Sequence Changes in a Minibinder Against a Methylobacterium DUF5615 Protein

The target is a DUF5615 domain-containing protein from Methylobacterium.

Target sequence, possibly a single domain: MKRPWPTPPLPEAAPAKLIIRVLLDEGVPVSVARAFEGCGHVAIRHADVLAPGSDDLLVARTAQVNDATLIAIDKDMKRITGRYGEADPKFQLLNVIKIGCSEPLAAARIEQAMQLIELEWRFRCQQRGRRLYIEIGPHWIRTHR

Starting minibinder: QEFDRGDGDYFLVPIGFRREGPDEITIDFRLVPAESMSEEEREQARRAFERYLRLFEEEAAAQ

In silico complex, binder last:
Amino acid sequence: MKRPWPTPPLPEAAPAKLIIRVLLDEGVPVSVARAFEGCGHVAIRHADVLAPGSDDLLVARTAQVNDATLIAIDKDMKRITGRYGEADPKFQLLNVIKIGCSEPLAAARIEQAMQLIELEWRFRCQQRGRRLYIEIGPHWIRTHR
Amino acid sequence: QEFDRGDGDYFLVPIGFRREGPDEITIDFRLVPAESMSEEEREQARRAFERYLRLFEEEAAAQ
């Protein structure tokens, strides 16, 4: 007798999940895209919407036009991805996740942080004049509102 | 540990909550392997994280 494996229990009911759109900057591993997609989100890869080597300003504006959170390596694009008050005023509302850990670790950290990312996204969507801003390090995560 | 693929049990341990400006709040979390924690520490971490979750839900509902 073979029976289909039981369907895993659904997680307990949670507030309706909001879909997050992300734009991966050129240097971000594709495994990060898969991490977001595996949780039901939309990942836009740099190559899908931008020419190789596009300057940082264009990348950031492309994310904004696509209503996407920019996923960027922490050491890059500091004038665009800086904290509140440190970035160019044009980008103070840019949604950002900065990867400050090694690239092989990035997808794992995104997966471990996904529930937090989703909570911060919900908070951002319920507030006017706010952005999602998360920094992901090798052993820490920092959120800004 | 940098090799950690994220498969093991980890806790997001809230370690700080700061208001740095009128509209700027910073919340810091530490990623701690569960095996490095006593059962009491794990329970405290779970409760702390659930409290942060509830604060987010309460703030979202009030908005």
């Amino acid at each position: 007798m073979k029976r289909p494996w039981p369907t895993p229990p659904l997680p307990e009911a949670a507030p309706a999940k909001l879909i997050i759109r992300v734009l991966l900057d050129e240097g971000v591993p594709v495994s990060v895209a898969r991490a977001f997609e595996g949780c039901g989100h939309v990942a836009i890869r740099h190559a899908d919407v931008l020419a190789p080597g596009s300057d940082d300003l264009l990348v950031a504006r492309t994310a904004q036009v696509n209503d996407a959170t920019l996923i960027a390596i922490d050491k890059d694009m500091k004038r665009i991805t800086g904290r509140y008050g440190e970035a160019d005023p044009k980008f103070q509302l840019l949604n950002v996740i900065k990867i400050g850990c090694s690239e092989p670790l990035a997808a794992a950290r995104i997966e471990q942080a996904m529930q937090l990312i989703e909570l911060e996204w919900r908070f951002r969507c319920q507030q006017r004049g706010r952005r999602l801003y998360i920094e992901i390090g090798p052993h820490w995560i920092r959120t800004h509102r | 540990q940098e090799f950690d693929r994220g498969d093991g049990d980890y806790f997001l341990v809230p370690i700080g909550f700061r208001r740095e400006g009128p509209d700027e709040i910073t919340i810091d979390f530490r990623l701690v392997p569960a095996e490095s924690m006593s059962e009491e520490e794990r329970e405290q971490a779970r409760r702390a994280f659930e409290r942060y979750l509830r604060l987010f839900e309460e703030e979202a509902a009030a908005q």

No affinity measurements underlie this account; structures and outcomes alike are predictions.

Round 1. The binder receives phenylalanine in place of Tyr10 and tryptophan in place of Arg30. Their original contacts are unknown, since the starting design cannot be reliably placed on the target. The variant ranks about level and is set aside. Phe10 rests against target Gln112 and Trp30 against target Trp140, without evident benefit.

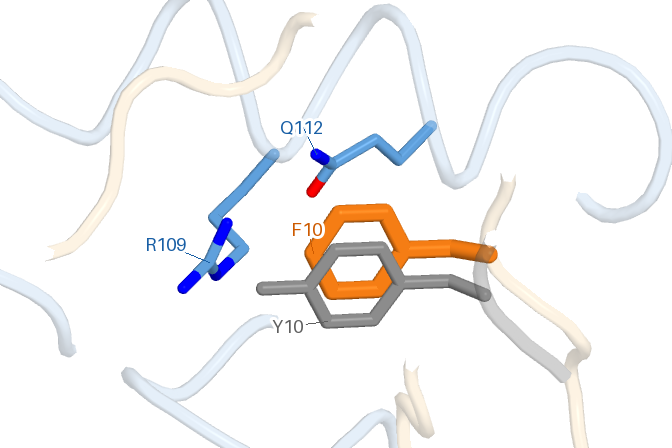
Phenylalanine in place of Tyr10, with target Arg109 and Gln112; old side chains are gray, new ones orange and target residues blue. Dashes in these pictures mark polar contacts in a single prediction; some don't hold up in repeat predictions, and the text doesn't count them.

Round 2. Valine in place of Ile27 and glutamate in place of Asp28 alter the second strand of the still unplaced binder. The pair is predicted to strengthen binding, and the variant becomes the parent sequence. Val27 hydrogen-bonds to target Thr143, backbone to backbone, while Glu28 forms a salt bridge with target Arg142. Glutamate's longer reach may help align the strands, though neither mutation is tested alone.

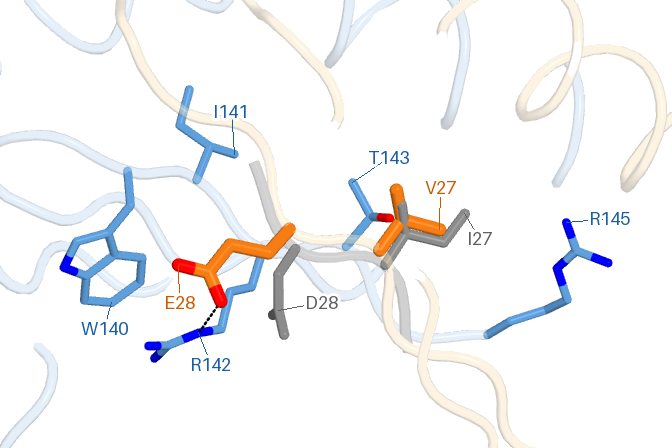
Valine in place of Ile27 and glutamate in place of Asp28, with target Trp140 to Thr143 and Arg145.

Round 3. Binder Phe11 touches target Trp5, while binder Leu31 meets target Arg109 and His139, pairing with the latter's backbone. With tyrosine in place of Phe11 and glutamine in place of Leu31, the design ranks worse and is dropped. No dependable binding mode remains, perhaps because polar groups are costly to bury at these contacts.

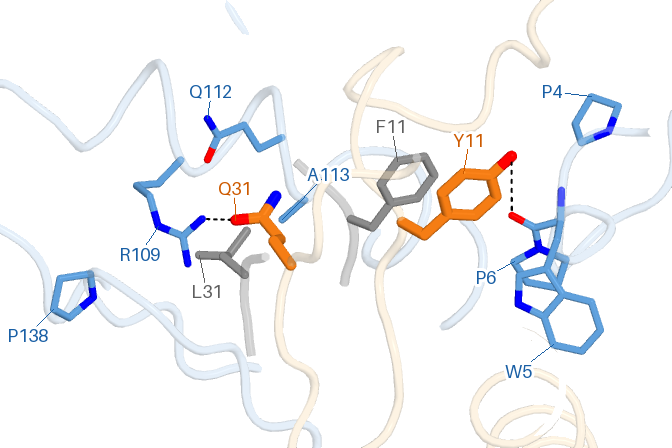
Glutamine in place of Leu31 and tyrosine in place of Phe11, with target residues including Trp5, Arg109 and Gln112.

Round 4. This round puts tyrosine in place of Phe29 and glutamate in place of Met37. Phe29 lies against target Leu116, Ile141 and Thr143 and pairs with the Ile141 backbone; Met37 has no lasting contact. The variant underperforms severely in silico and is discarded. It has no reliable placement, plausibly because the largely nonpolar site cannot accommodate a hydroxyl, although Glu37 may contribute.

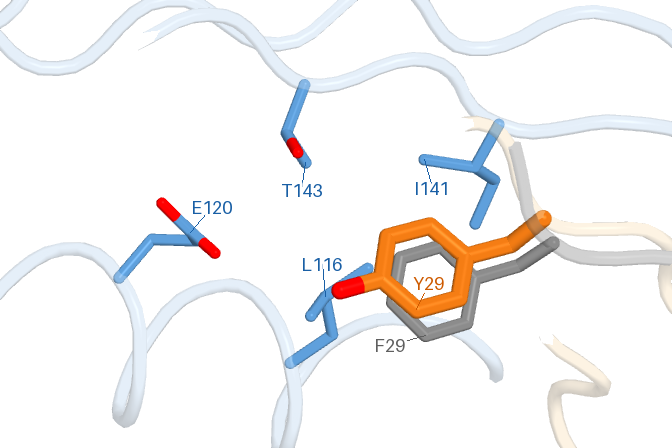
Tyrosine in place of Phe29, with target Leu116, Glu120, Ile141 and Thr143.

Round 5. The binder takes leucine in place of Ile25, whose backbone pairs with target Arg145, and glutamate in place of Gln44, a helix residue without steady contact. The result ranks better and is carried forward. Leu25 keeps the pairing, Glu44 stays unengaged, and binder Leu55 loses a backbone hydrogen bond to Arg145. These contacts do not explain the gain.

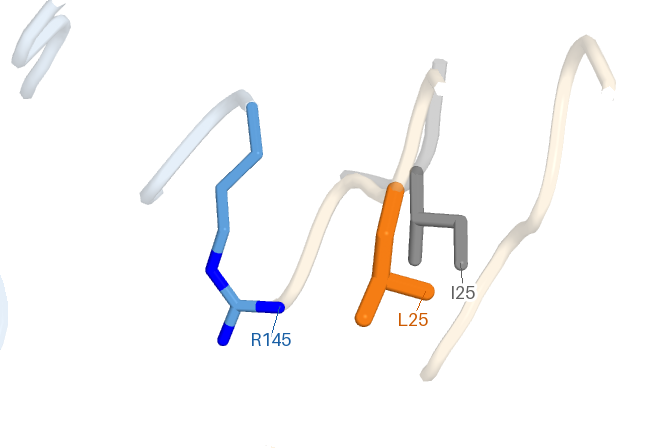
Leucine in place of Ile25, with target Arg145.

Round 6. Binder Tyr10 touches target Gln112, and binder Tyr52 rests on target Leu116 while hydrogen-bonding to Glu120. Leucine in place of Tyr10 with histidine in place of Tyr52 is computed to be highly unfavorable, and the parent sequence stands. The complex becomes uncertain. Shorter histidine may fail to span both partners, but losing the ring at position 10 could also matter.

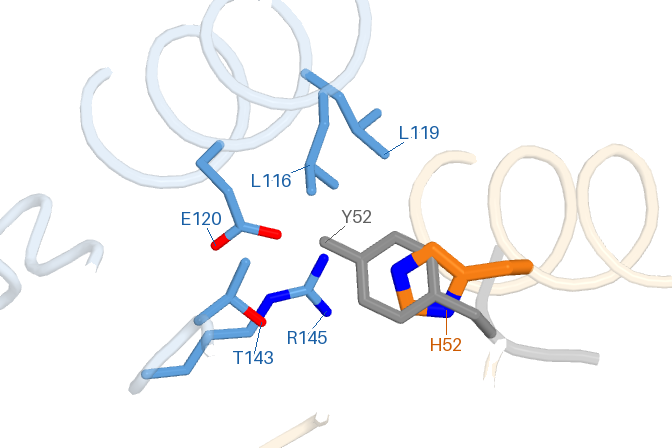
Histidine in place of Tyr52, with target Leu116, Leu119, Glu120, Thr143 and Arg145.

Round 7. Glutamate goes in place of Gly6, a loop residue grazing target Leu105, Ala108, Arg109 and Gln112, and aspartate in place of Glu57, which has no steady partner. The variant is predicted to bind worse and is dropped. Neither new residue engages the target. The loop may need glycine's flexibility, or aspartate may destabilize the helix.

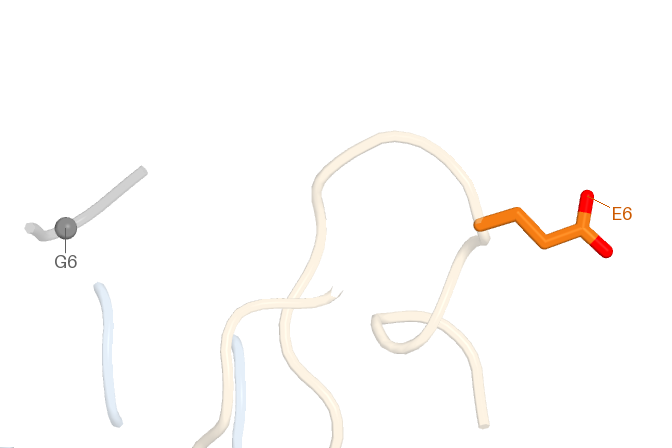
Glutamate in place of Gly6, with the old binder overlaid on the new pose and no target residue close enough to draw.

Round 8. The mutations are phenylalanine in place of Leu12, which contacts target Leu116 and Ile141, and valine in place of the unengaged Ala60. Together they underperform in silico and are not kept. Phe12 reaches target Trp5, Gln112, Ala113 and Ile141, Val60 brushes target Gln126 and Gln127, and binder Gln63 bonds to the Gln126 backbone. However, binder Phe49 and Leu53 leave target Leu119, suggesting that added bulk displaces the helix.

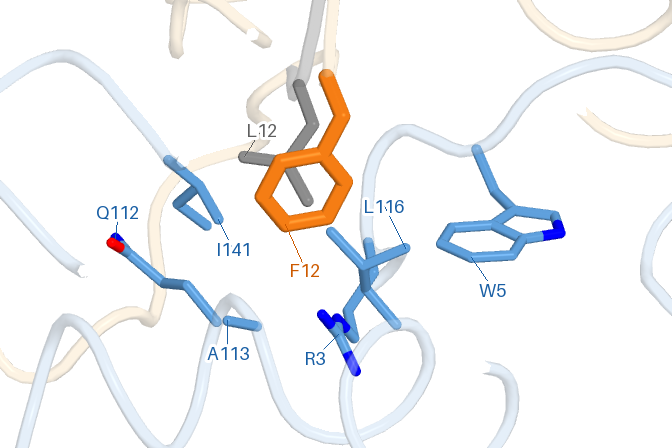
Phenylalanine in place of Leu12, with target residues including Trp5, Gln112, Leu116 and Ile141.

Round 9. Two loop positions change, with asparagine in place of Glu2, which lacks steady contact, and serine in place of Glu24, which touches target Tyr84. This design outperforms the parent sequence in silico and replaces it. Asn2 skims target Leu105, and Ser24 stays against Tyr84. Binder Arg18 and Arg19 approach target Arg83 and Arg145 respectively, which should be repulsive, so the reason for the gain is unclear.

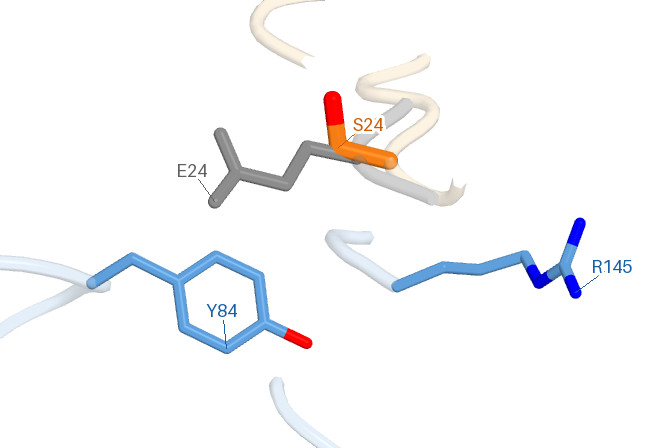
Serine in place of Glu24, with target Tyr84 and Arg145.

Round 10. Tyrosine goes in place of both Asp4, which grazes target Gln112, and Leu12, which rests on target Leu116. The pair is predicted to weaken binding and is discarded. Tyr4 finds no partner, while Tyr12 contacts target Leu116 and Ile141 and hydrogen-bonds to the Gln112 and Leu116 backbones. The binder shifts, its Tyr52 gaining and its Leu25 losing packing against target Arg145. An aromatic ring may again be too large at position 12.

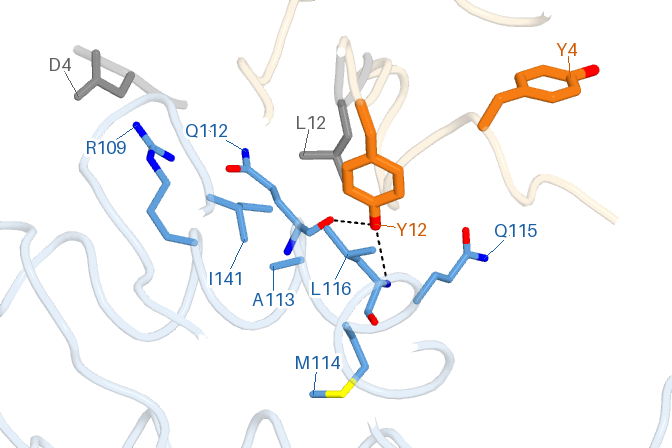
Tyrosine in place of both Leu12 and Asp4, with target residues including Gln112, Leu116 and Ile141.

Round 11. The sole mutation is serine in place of Phe56, a helix residue lying against target Phe123 and Arg145. It is computed to be favorable and is retained. Ser56 hydrogen-bonds to Arg145, binder Glu59 settles against Phe123, and binder Arg19 no longer crowds Arg145. A small polar partner seems to suit this arginine, despite some packing lost elsewhere.

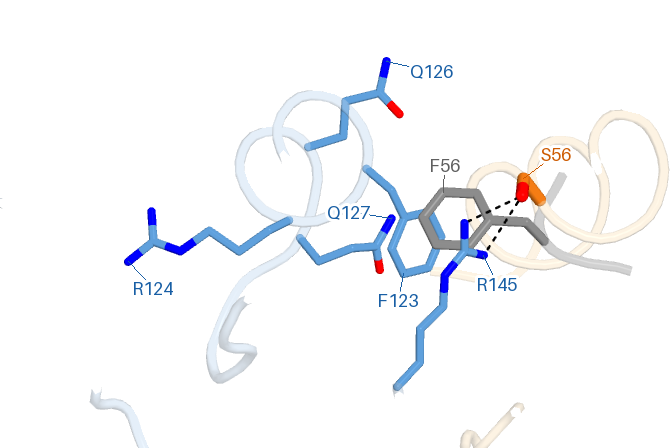
Serine in place of Phe56, with target residues including Phe123 and Arg145.

Round 12. Binder Glu20 forms a salt bridge with target Arg83. Asparagine in place of Glu20 leaves the ranking essentially unchanged and is not adopted. Asn20 hydrogen-bonds to target Tyr84, so one polar interaction may compensate for the other.

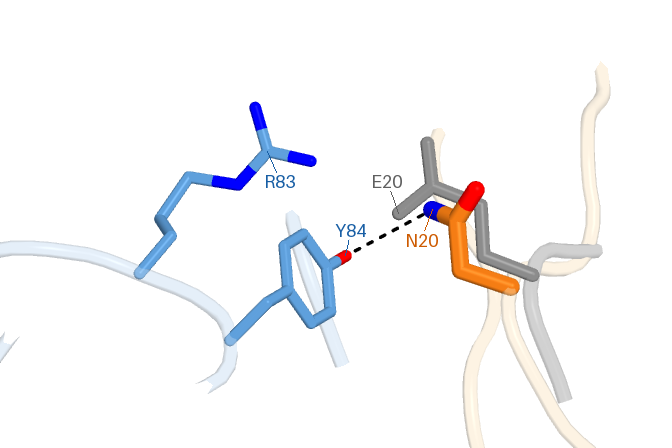
Asparagine in place of Glu20, with target Arg83 and Tyr84.

Round 13. The binder receives valine in place of Thr26, which hydrogen-bonds to target His144, and isoleucine in place of Leu53, which touches target Leu119. It ranks worse, and the parent sequence stays. Ile53 keeps its contact, whereas Val26 meets target Arg142 and His144 without the hydrogen bond. The missing hydroxyl may matter, as may packing lost by binder Leu25 and Phe29, despite new contacts from binder Tyr52.

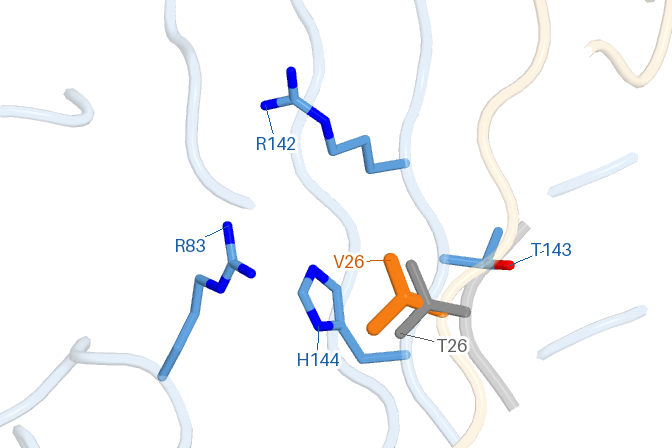
Valine in place of Thr26, with target Arg83 and Arg142 to His144.

Round 14. Binder Glu59 leans on target Phe123 and forms a salt bridge with target Arg145. With valine in place of Glu59, the design is predicted to bind better and becomes the parent sequence. Val59 only brushes target Gln127 and Arg145, and binder Glu20 also loses its salt bridge. The benefit may be indirect: binder Ser24 bonds to the Arg145 backbone, while binder Leu31 and Leu53 reach target Trp140 and Phe123 respectively.

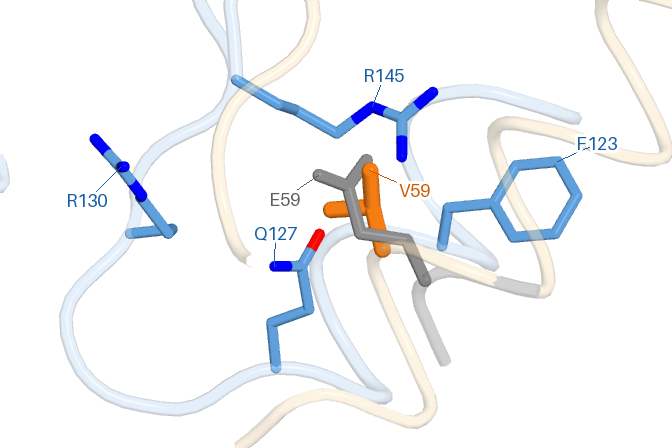
Valine in place of Glu59, with target Phe123, Gln127, Arg130 and Arg145.

Round 15. Proline goes in place of Phe3, a loop residue without lasting target contact. The mutation is computed to be roughly neutral and is left out. Pro3 is equally unengaged, suggesting that this side chain matters little, although the binder shifts and sheds some contacts elsewhere.

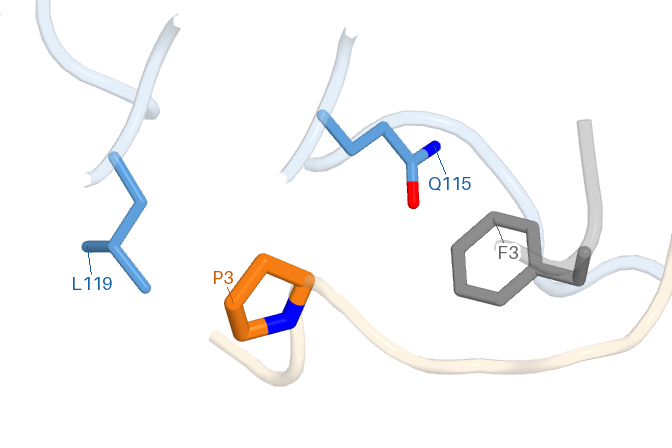
Proline in place of Phe3, with target Gln115 and Leu119 and the old binder overlaid on the new pose.

Round 16. Binder Arg5 lightly touches target Gln115. Lysine in place of Arg5 performs about the same in silico, so the parent sequence remains. The binder shifts and Lys5 makes no steady contact; the original touch probably contributes little.

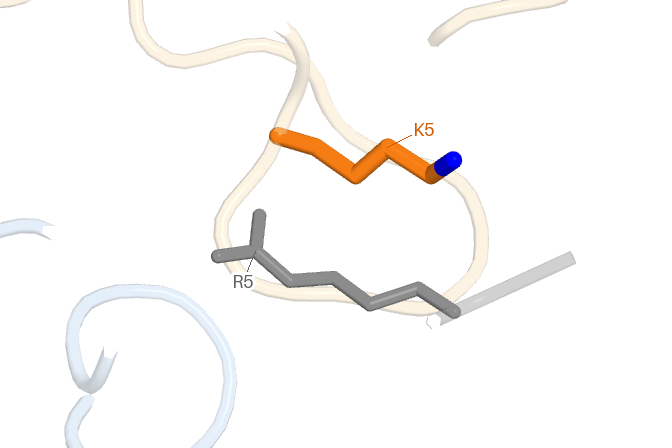
Lysine in place of Arg5, with the old binder superimposed on the new pose and no target residue within drawing range.

Round 17. Binder Leu53 now contacts target Leu119 and Phe123. Alanine in place of Leu53 is predicted to weaken binding and is rejected. Ala53 reaches only Leu119, and the binder shifts, gaining helix contacts but losing the Ser24 hydrogen bond and some Phe29 packing. A methyl group appears too short to bridge this hydrophobic patch.

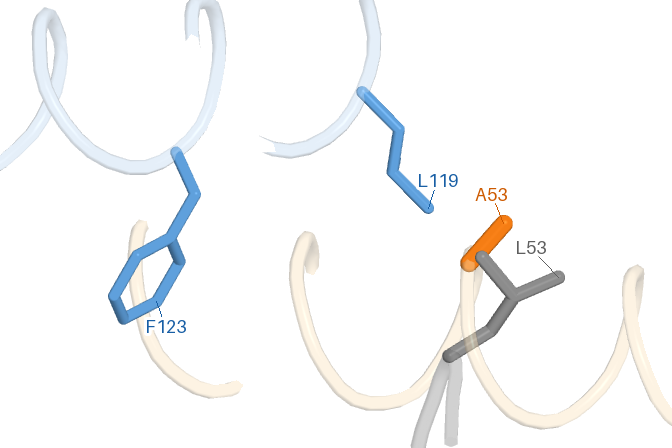
Alanine in place of Leu53, with target Leu119 and Phe123.

Round 18. Isoleucine goes in place of both Leu53, which spans target Leu119 and Phe123, and Ala60, which grazes target Gln126 and Gln127. The variant ranks about level and is not adopted. Ile53 keeps both partners, suggesting that comparable bulk suffices. Ile60 lies against Phe123, Gln126 and Gln127, but contacts lost by binder Ser24 and Glu57 may offset this.

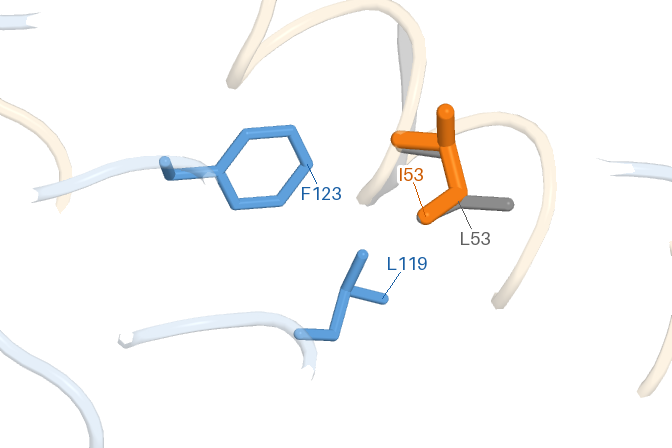
Isoleucine in place of Leu53, with target Leu119 and Phe123 and the old binder overlaid on the new pose.

The best design comes from round 14 and carries the new residues Asn2, Ser24, Leu25, Val27, Glu28, Glu44, Ser56 and Val59. It ranks far better than the start, and its interface is predicted with confidence.

Final sequence: QNFDRGDGDYFLVPIGFRREGPDSLTVEFRLVPAESMSEEEREEARRAFERYLRLSEEVAAAQ

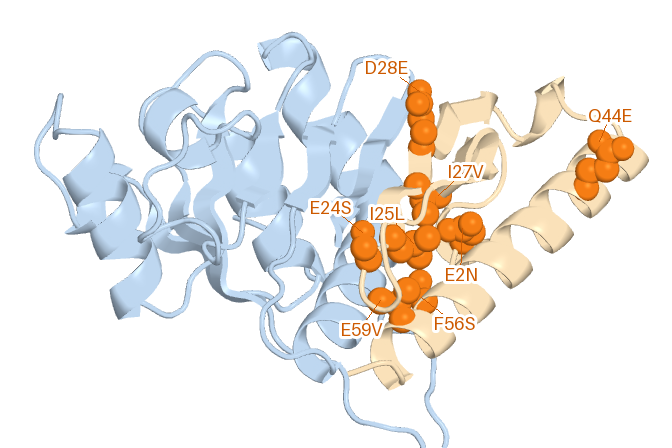
The final complex, with the target pale blue, the binder pale orange and side chains differing from the start as orange spheres.

The predictions favor a binder that pairs a strand with the target's terminal strand, joining binder Leu25, Val27, Phe29 and Leu31 through their backbones to target Arg145, Thr143, Ile141 and His139. Nonpolar side chains appear to suit binder positions 29 and 31, with leucine at 12 against target Leu116. Polar residues complete this edge: binder Thr26 offers a hydroxyl to target His144, and acidic Glu28 and Asp23 meet target Arg142 and Arg130. These preferences rest on paired mutations or modelled contacts alone.

On the binder helix, single mutations favor a sizeable aliphatic residue at 53 against target Leu119 and Phe123, serine over phenylalanine at 56, and valine over glutamate at 59. Binder Phe49 also covers Leu119, and Tyr52 links target Leu116 with Glu120. The predictions argue against shortening residue 53 and, less directly, against aromatic rings at 12, added polarity at 29 or 31, and replacing binder Gly6, Thr26 or Tyr52.